# Mutating a minibinder against a CPCC domain protein

The target, a cysteine-rich CPCC domain-containing protein from Marinobacterium lacunae: MMANAPLRMEFLTGYACWLPPEQWCGTRFAARRMFFEGHFETHCNRHMVCNACGLPTLTLQIESDYCSACDWEDDFSEDPYADEISKMNGGVSLNQARRNILEKGTMFCDTDRNWMHPTSFEKIFSRRAQAHRDKLFQLFDELMTYTDAADVDRQWATIDEHWRTA

The starting minibinder: MATLQEIKDLLEELLSGPDPIPQAKYRLFRMIKAFLKHGDHPGLEEEVAALEEMADIGMEEIISQ

The predicted pose of the binder on its target:
Amino acid sequence: MMANAPLRMEFLTGYACWLPPEQWCGTRFAARRMFFEGHFETHCNRHMVCNACGLPTLTLQIESDYCSACDWEDDFSEDPYADEISKMNGGVSLNQARRNILEKGTMFCDTDRNWMHPTSFEKIFSRRAQAHRDKLFQLFDELMTYTDAADVDRQWATIDEHWRTA
Amino acid sequence: MATLQEIKDLLEELLSGPDPIPQAKYRLFRMIKAFLKHGDHPGLEEEVAALEEMADIGMEEIISQ
């Protein structure tokens, strides 16, 4: 990475390092995000890191999509504005979603259940849906422990198969 | 705080330059859009819209690859 003009150095510092904001240092979110943002330098695919959970569950696209692991709808929120509420996510901010995922395994606040459509509630909070999400977190966390390329490739294949059974 | 001209200069460089990985360049376009969305740019609404379109073009190019 070449040095740039002063404005570009500030911008590249945030971009080139993919460092999480200091408040998240030492969390599973920070570990996941740093790992997977760097992962694509050596593992070519079309996935992109979800800003709420740090897992590479999104795809490169312009339209919004839901993270299959944490249910965050990707509203293009970024770190400088992570405390702003997200209307697409029921008024939960990106930073609140990060906290909820770390504490409870879901981006939703408890009060969201009071206003959620019954079909959406069952889709998100059924035991099967929760188990599927928990397994996805487990599989990606295990991937982070592998150093051998063959083990990494095998784990991605397992993850891809798990995604198909959702 | 970046000015709209500095953002334009960066967009032009990103759109014309080679890049090492598409995810990094894609995230950079997203950061620019977030800045444009959340910044206060009174009287410059058309310039902001043009810059947003430049970022969208860059993202679409990455997606189509």

The site combines hydrophobic target residues (Phe40, Met48, Leu60, Phe76) with acidic ones (Glu37, Glu41, Asp74, Glu78), much of it in loops. The binder meets it mainly with helix 2 and the end of helix 3. All structures and binding effects here come from computation, not experiment. Each variant is compared with the template, the best design so far.

## Asp19Arg and Tyr26Val

What comes of a charge reversal in a binder loop and a smaller side chain in helix 2?

Prediction: The pair is beneficial and becomes the template. Val26 still lies against target Met48 and Leu60, though without tyrosine's hydrogen bond to the Gln61 backbone. Neither residue at binder position 19 makes a lasting contact. Arginine may suit the acidic surroundings, but the mutations cannot be credited separately.

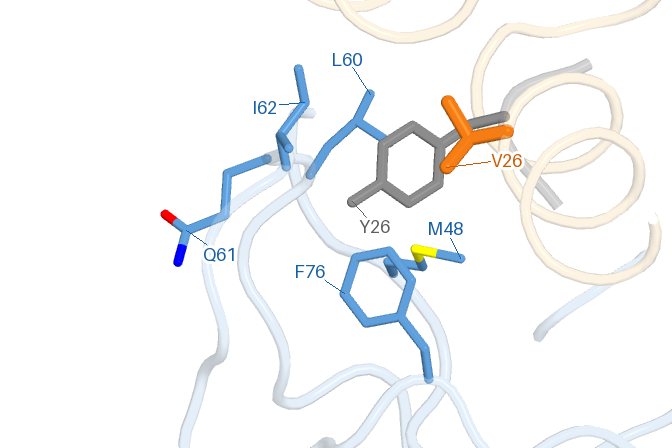
Tyr26Val near target Met48, Leu60 and Gln61, with the old side chain gray, the new one orange and target residues blue. Here and below, any dashes link polar atoms that lie close in one sampled model; the text goes by what most predictions agree on, which may be fewer bonds.

## Ile21Asn

How does a polar amide fare in the loop before helix 2?

Prediction: Affinity falls, and the template stays. Asn21 keeps isoleucine's contacts with target Phe40 and Glu41 and adds a hydrogen bond to Glu41. The contacts do not explain the decline.

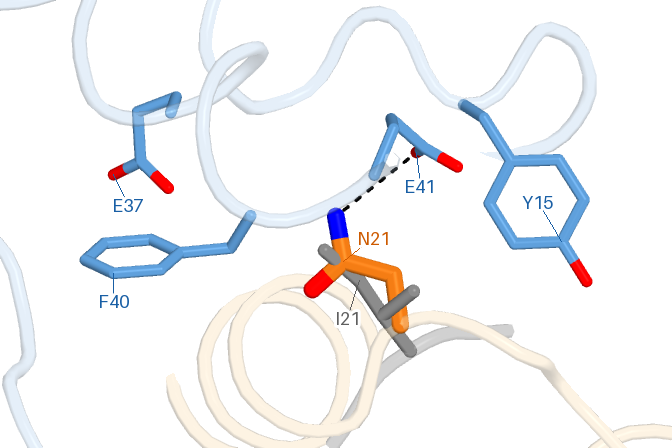
Ile21Asn beside target Phe40 and Glu41.

## Ile21Ser, Val26Met and Met31Gln

What if serine enters that loop while two helix 2 residues change?

Prediction: The calculation favors this variant, making it the template. The pose shifts, and Ser21 hydrogen-bonds to target Glu41 through both backbone and side chain. Met26 covers target Met48 and Leu60 as valine did. Gln31 keeps target Glu78 but trades Leu12 and Pro80 for Tyr15. Any of the three could be responsible.

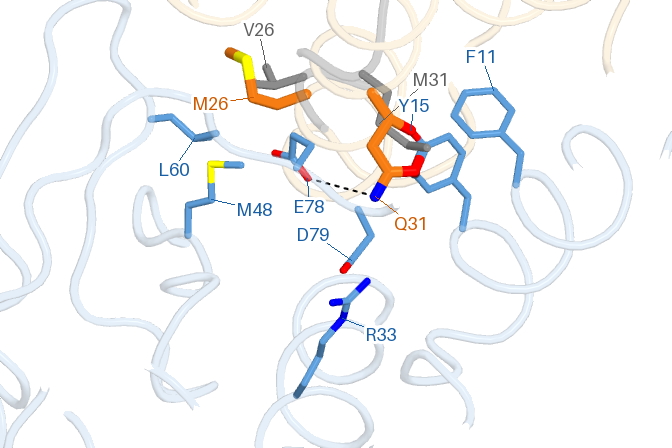
Met31Gln and Val26Met with target Tyr15, Met48, Leu60 and Glu78.

## Ala24Phe

Does an aromatic ring at this helix 2 position matter?

Prediction: The mutation is neutral and is not kept. Alanine only grazes target Glu41, whereas phenylalanine rests against target Cys17 and Trp18. Added packing need not raise predicted affinity.

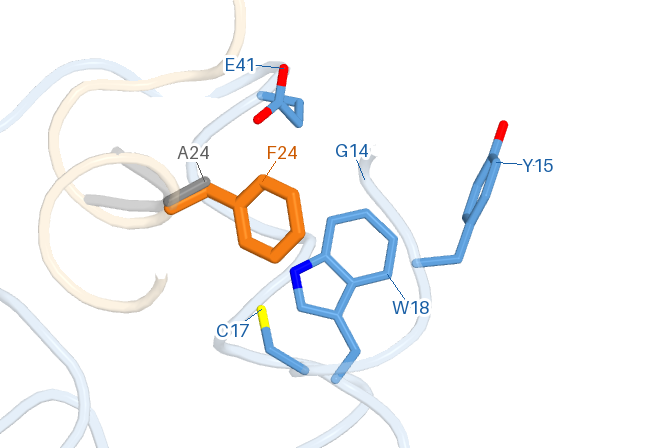
Ala24Phe near target Cys17, Trp18 and Glu41.

## Glu6Gln and Leu10Gln

What do two glutamines do in helix 1?

Prediction: This variant underperforms in silico and is dropped. Binder position 6 has no stable contact either way, while Gln10 meets target Leu12 as leucine did. A polar amide may be a poorer partner for that hydrophobic residue, although neither mutation is tested alone.

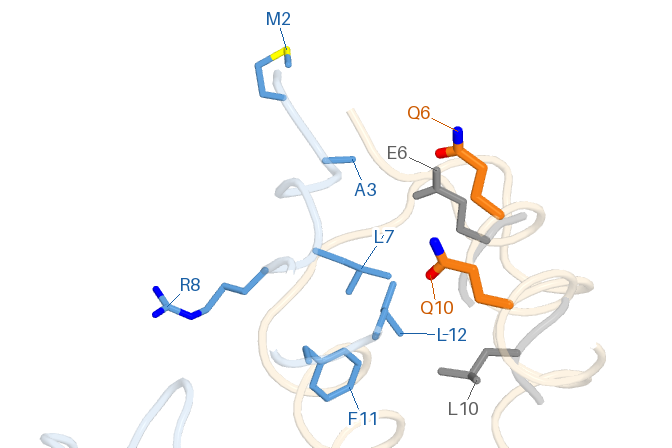
Leu10Gln and Glu6Gln with target Leu7, Phe11 and Leu12.

## Arg30Lys and Gln65Ile

What happens with a different basic residue in helix 2 and a hydrophobic C-terminus?

Prediction: The pair is deleterious, so the template stands. Arg30 forms salt bridges with target Asp74 and Glu78 and lies against Met48 and Phe76. Lysine retains Asp74 and Phe76 and hydrogen-bonds to the target's Gln61 backbone, but loses Glu78 and Met48. Binder residue 65 only brushes target Arg46 in either form, making lysine the likelier cause.

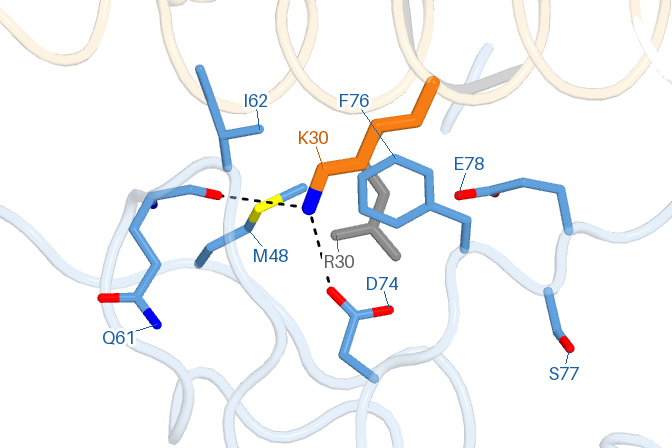
Arg30Lys among target Gln61, Asp74, Phe76 and Glu78.

## Arg30Ala

And if the same arginine is trimmed to a methyl group?

Prediction: Affinity falls sharply, and Arg30 stays. Alanine touches only target Glu78 and forms no salt bridge. Together with the lysine variant, this suggests that arginine's long, broad, charged side chain is needed to span target Asp74 and Glu78.

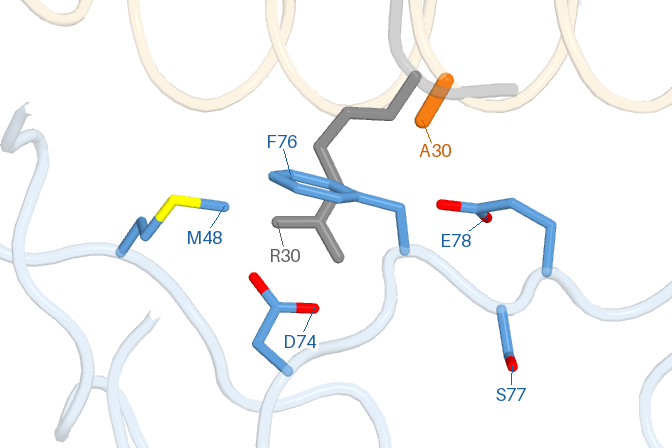
Arg30Ala facing target Asp74, Phe76 and Glu78.

## Met1Tyr

How does the binder respond to an aromatic N-terminus?

Prediction: The variant is about as likely to bind, by the model, and is set aside. Neither methionine nor tyrosine settles against the target.

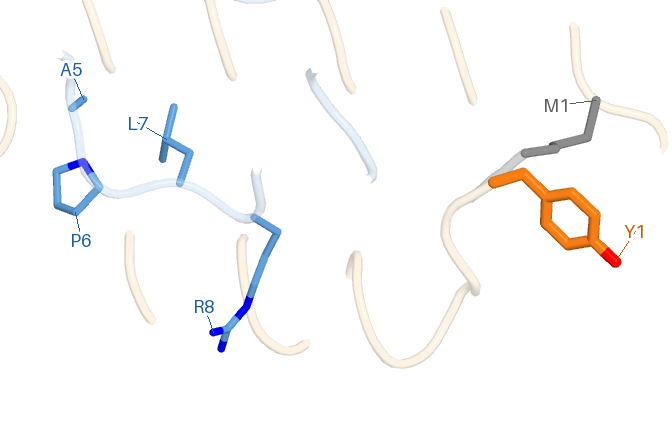
Met1Tyr near target Pro6, Leu7 and Arg8.

## Ala2Glu

What about a negative charge one residue along?

Prediction: Affinity is essentially unchanged, and Ala2 remains. This binder position has no persistent target contact with either side chain.

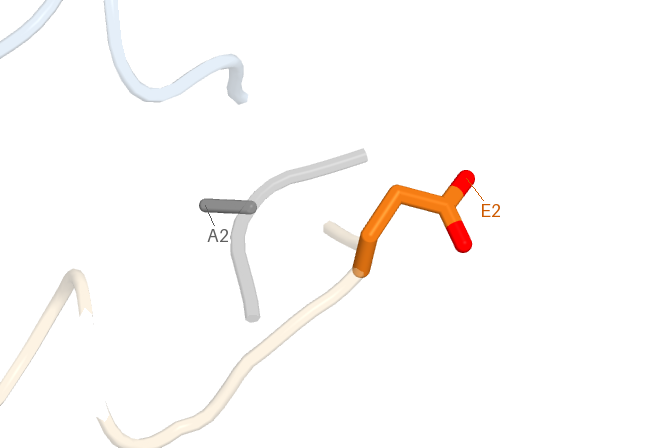
Ala2Glu, with the old binder overlaid on the new pose and no target residue near enough to draw.

## Pro22Ile

What follows from replacing the proline at the start of helix 2?

Prediction: The calculation has no real preference, so Pro22 stays. Isoleucine turns a glancing contact with target Leu60 into hydrophobic packing, with no evident benefit.

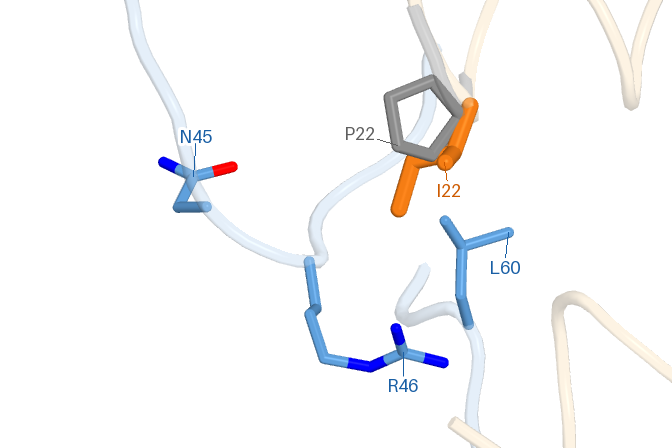
Pro22Ile beside target Leu60.

## Ala2Asn and Glu6Lys

How do an amide and a charge reversal near the N-terminus compare with the template?

Prediction: The pair is neutral and is not carried forward. Neither binder position holds on to the target before or after, which probably explains the indifference.

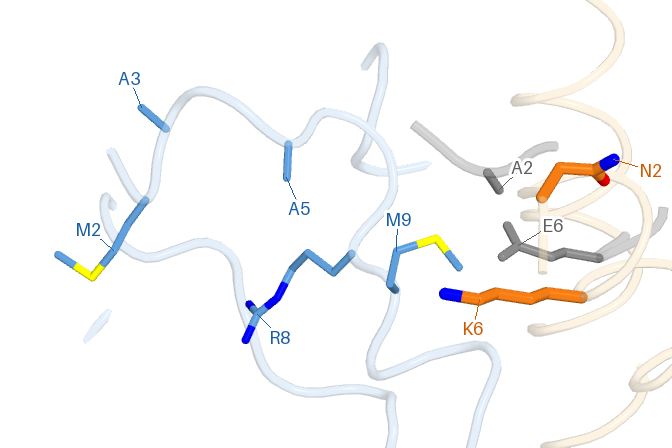
Glu6Lys and Ala2Asn with target Met2, Arg8 and Met9.

## Arg27Asn, Gln31Tyr and Glu60Leu

What results from changing two residues in helix 2 and one in helix 3?

Prediction: The variant is disfavored and discarded. Arg27 forms salt bridges with target Glu37 and Glu78 and hydrogen-bonds to the Val49 backbone, whereas Asn27 manages only a hydrogen bond to Glu37. In a shifted pose, Tyr31 meets target Arg8 and Pro80 instead of Tyr15 and Glu78. Binder Leu60 loses glutamate's faint touch on target Ile62. The missing charge at position 27 is a plausible cause, though not isolated.

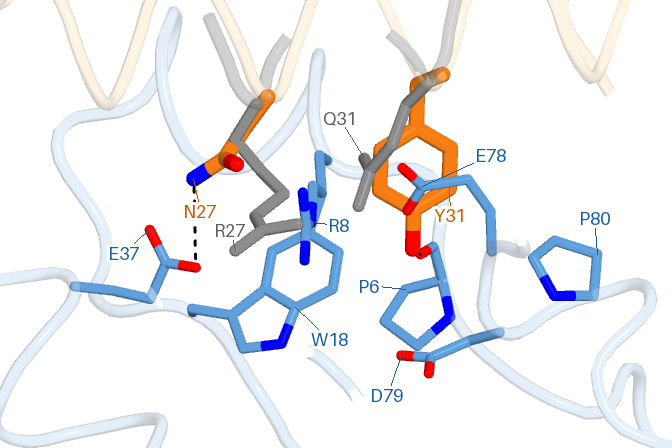
Gln31Tyr and Arg27Asn with target Arg8, Glu37, Glu78 and Pro80.

## Gln23Tyr

What does tyrosine do in place of this helix 2 glutamine?

Prediction: It is strongly deleterious, and Gln23 stays. Glutamine fits against target Phe40, Met48 and Leu60 while hydrogen-bonding to the backbone of Asn45 and His47. Tyrosine keeps only the Phe40 and Met48 packing. The pose moves, and binder Ser21 and Arg27 lose hydrogen bonds too. The ring probably cannot reproduce the amide's fit to this target loop.

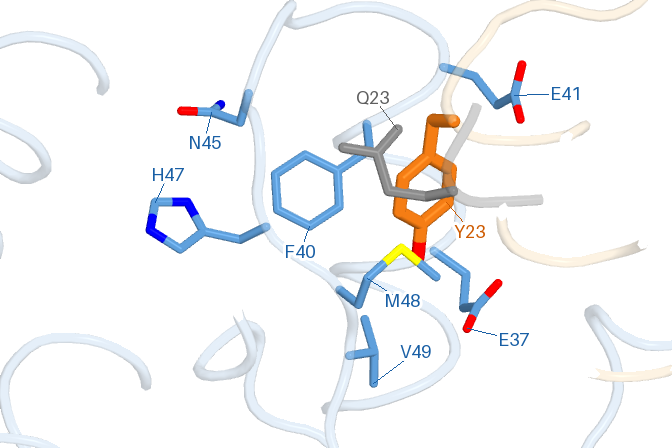
Gln23Tyr among target Phe40, Asn45, His47 and Met48.

## Arg27Phe

How does a hydrophobic ring fare at binder position 27?

Prediction: The variant is far less likely to bind, by the model, and is dropped. Phenylalanine finds no stable partner where arginine engaged target Glu37, Glu78 and Val49. The pose shifts, and binder His38 lets go of target Glu84. As with asparagine, the acidic patch appears to miss a positive charge.

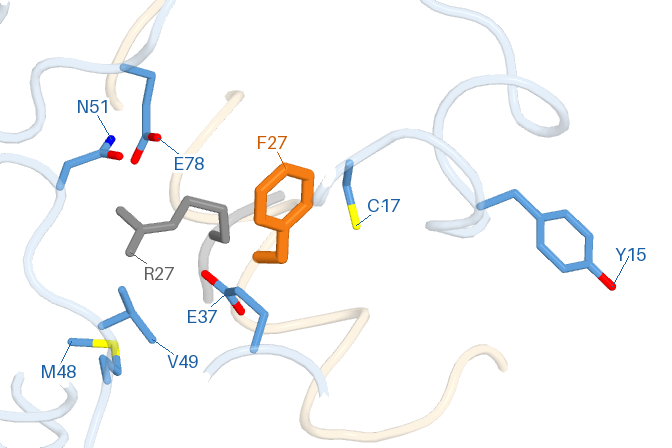
Arg27Phe near target Glu37, Val49 and Glu78.

## Ile63Ser

What is the effect of a small hydroxyl side chain late in helix 3?

Prediction: Affinity rises, and this variant becomes the template. Ser63 preserves isoleucine's main-chain hydrogen bond to target Arg46 and its contacts with target Gln61 and Ile62, then adds a hydrogen bond to that Ile62's backbone. Binder Met26 and Met59 also gain packing on this loop. The hydroxyl probably helps by satisfying an exposed backbone group.

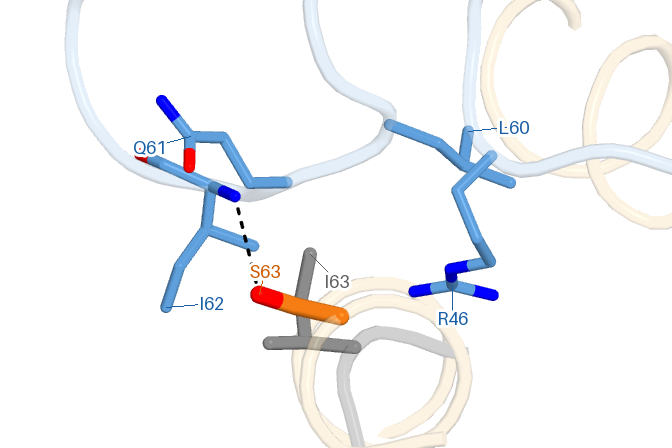
Ile63Ser beside target Arg46, Gln61 and Ile62.

## Ser21His, Met26Phe and Phe35Ile

What comes of rings at positions 21 and 26, with isoleucine at 35?

Prediction: The variant underperforms badly in silico and is not kept. His21 gives up serine's hydrogen bonds to target Glu41, bonding to the Glu37 backbone instead. Phe26 keeps methionine's contacts and also reaches target Ile62. Binder residue 35, in helix 2, only skims target Tyr81 either way. Lost Glu41 bonding or the added bulk could be responsible.

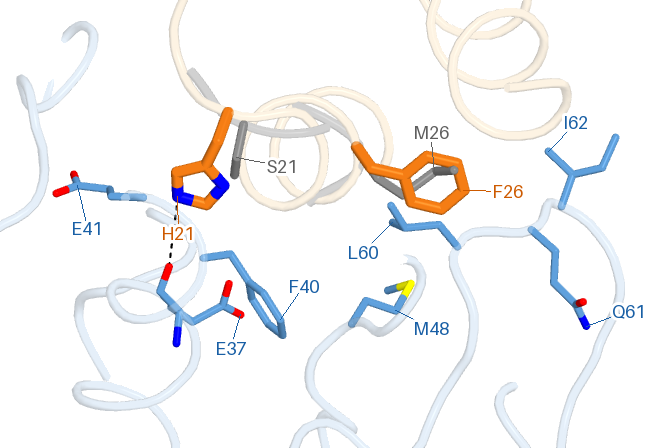
Met26Phe and Ser21His with target Glu37, Glu41, Met48 and Leu60.

## Arg19Asp, Ser21Ile and Met26Tyr

What if these three positions return to their starting residues?

Prediction: The calculation strongly disfavors this, and the template stays. Arg19 forms a salt bridge with target Glu41 in the template, which aspartate cannot make, and Ile21 loses serine's hydrogen bonds to the same glutamate. Tyr26 regains its hydrogen bond to the target's Gln61 backbone, but the pose shifts and binder Ser63 loses its bond to the target's Ile62 backbone. No single reversal can be blamed.

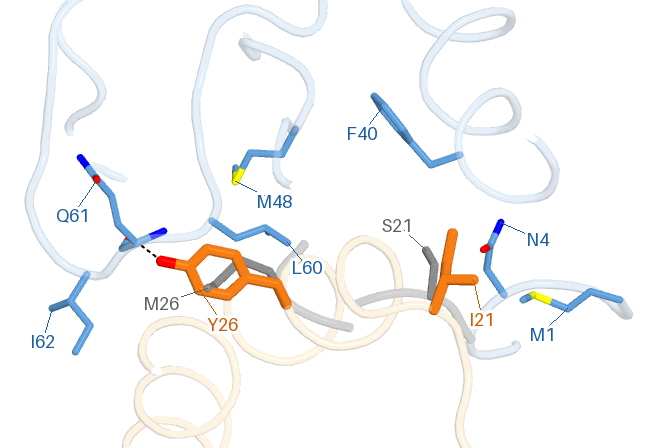
Met26Tyr and Ser21Ile with target Phe40, Met48, Leu60 and Gln61.

## What the target wants

The best design overall is the Ile63Ser variant: MATLQEIKDLLEELLSGPRPSPQAKMRLFRQIKAFLKHGDHPGLEEEVAALEEMADIGMEEISSQ

It carries Asp19Arg, Ile21Ser, Tyr26Met, Met31Gln and Ile63Ser. Its predicted binding is far better than the starting design's, and its interface is modelled with confidence.

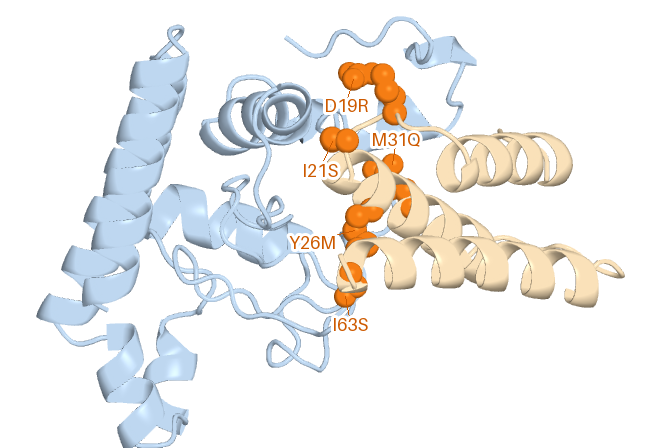
The final complex, target pale blue and binder pale orange, with side chains that differ from the start as orange spheres.

The predictions favor a polar core on binder helix 2: Gln23 bonding to the backbone of target Asn45 and His47, Arg27 bridging target Glu37 and Glu78, and Arg30 bridging target Asp74 and Glu78. They also favor serine at binder position 63, where it bonds to a target loop backbone.

With less certainty, since these mutations come in groups, they favor binder Arg19 and Ser21 at target Glu41, a nonaromatic hydrophobic residue at 26 against target Met48 and Leu60, and glutamine at 31 beside target Glu78.

By the calculation, the changes to avoid are replacing either core arginine or putting a bulky ring at binder position 23. Asparagine at 21 is disfavored too, so polarity alone is not enough there. Extra hydrophobic packing at 22 or 24 and changes at the N-terminus bring no predicted gain.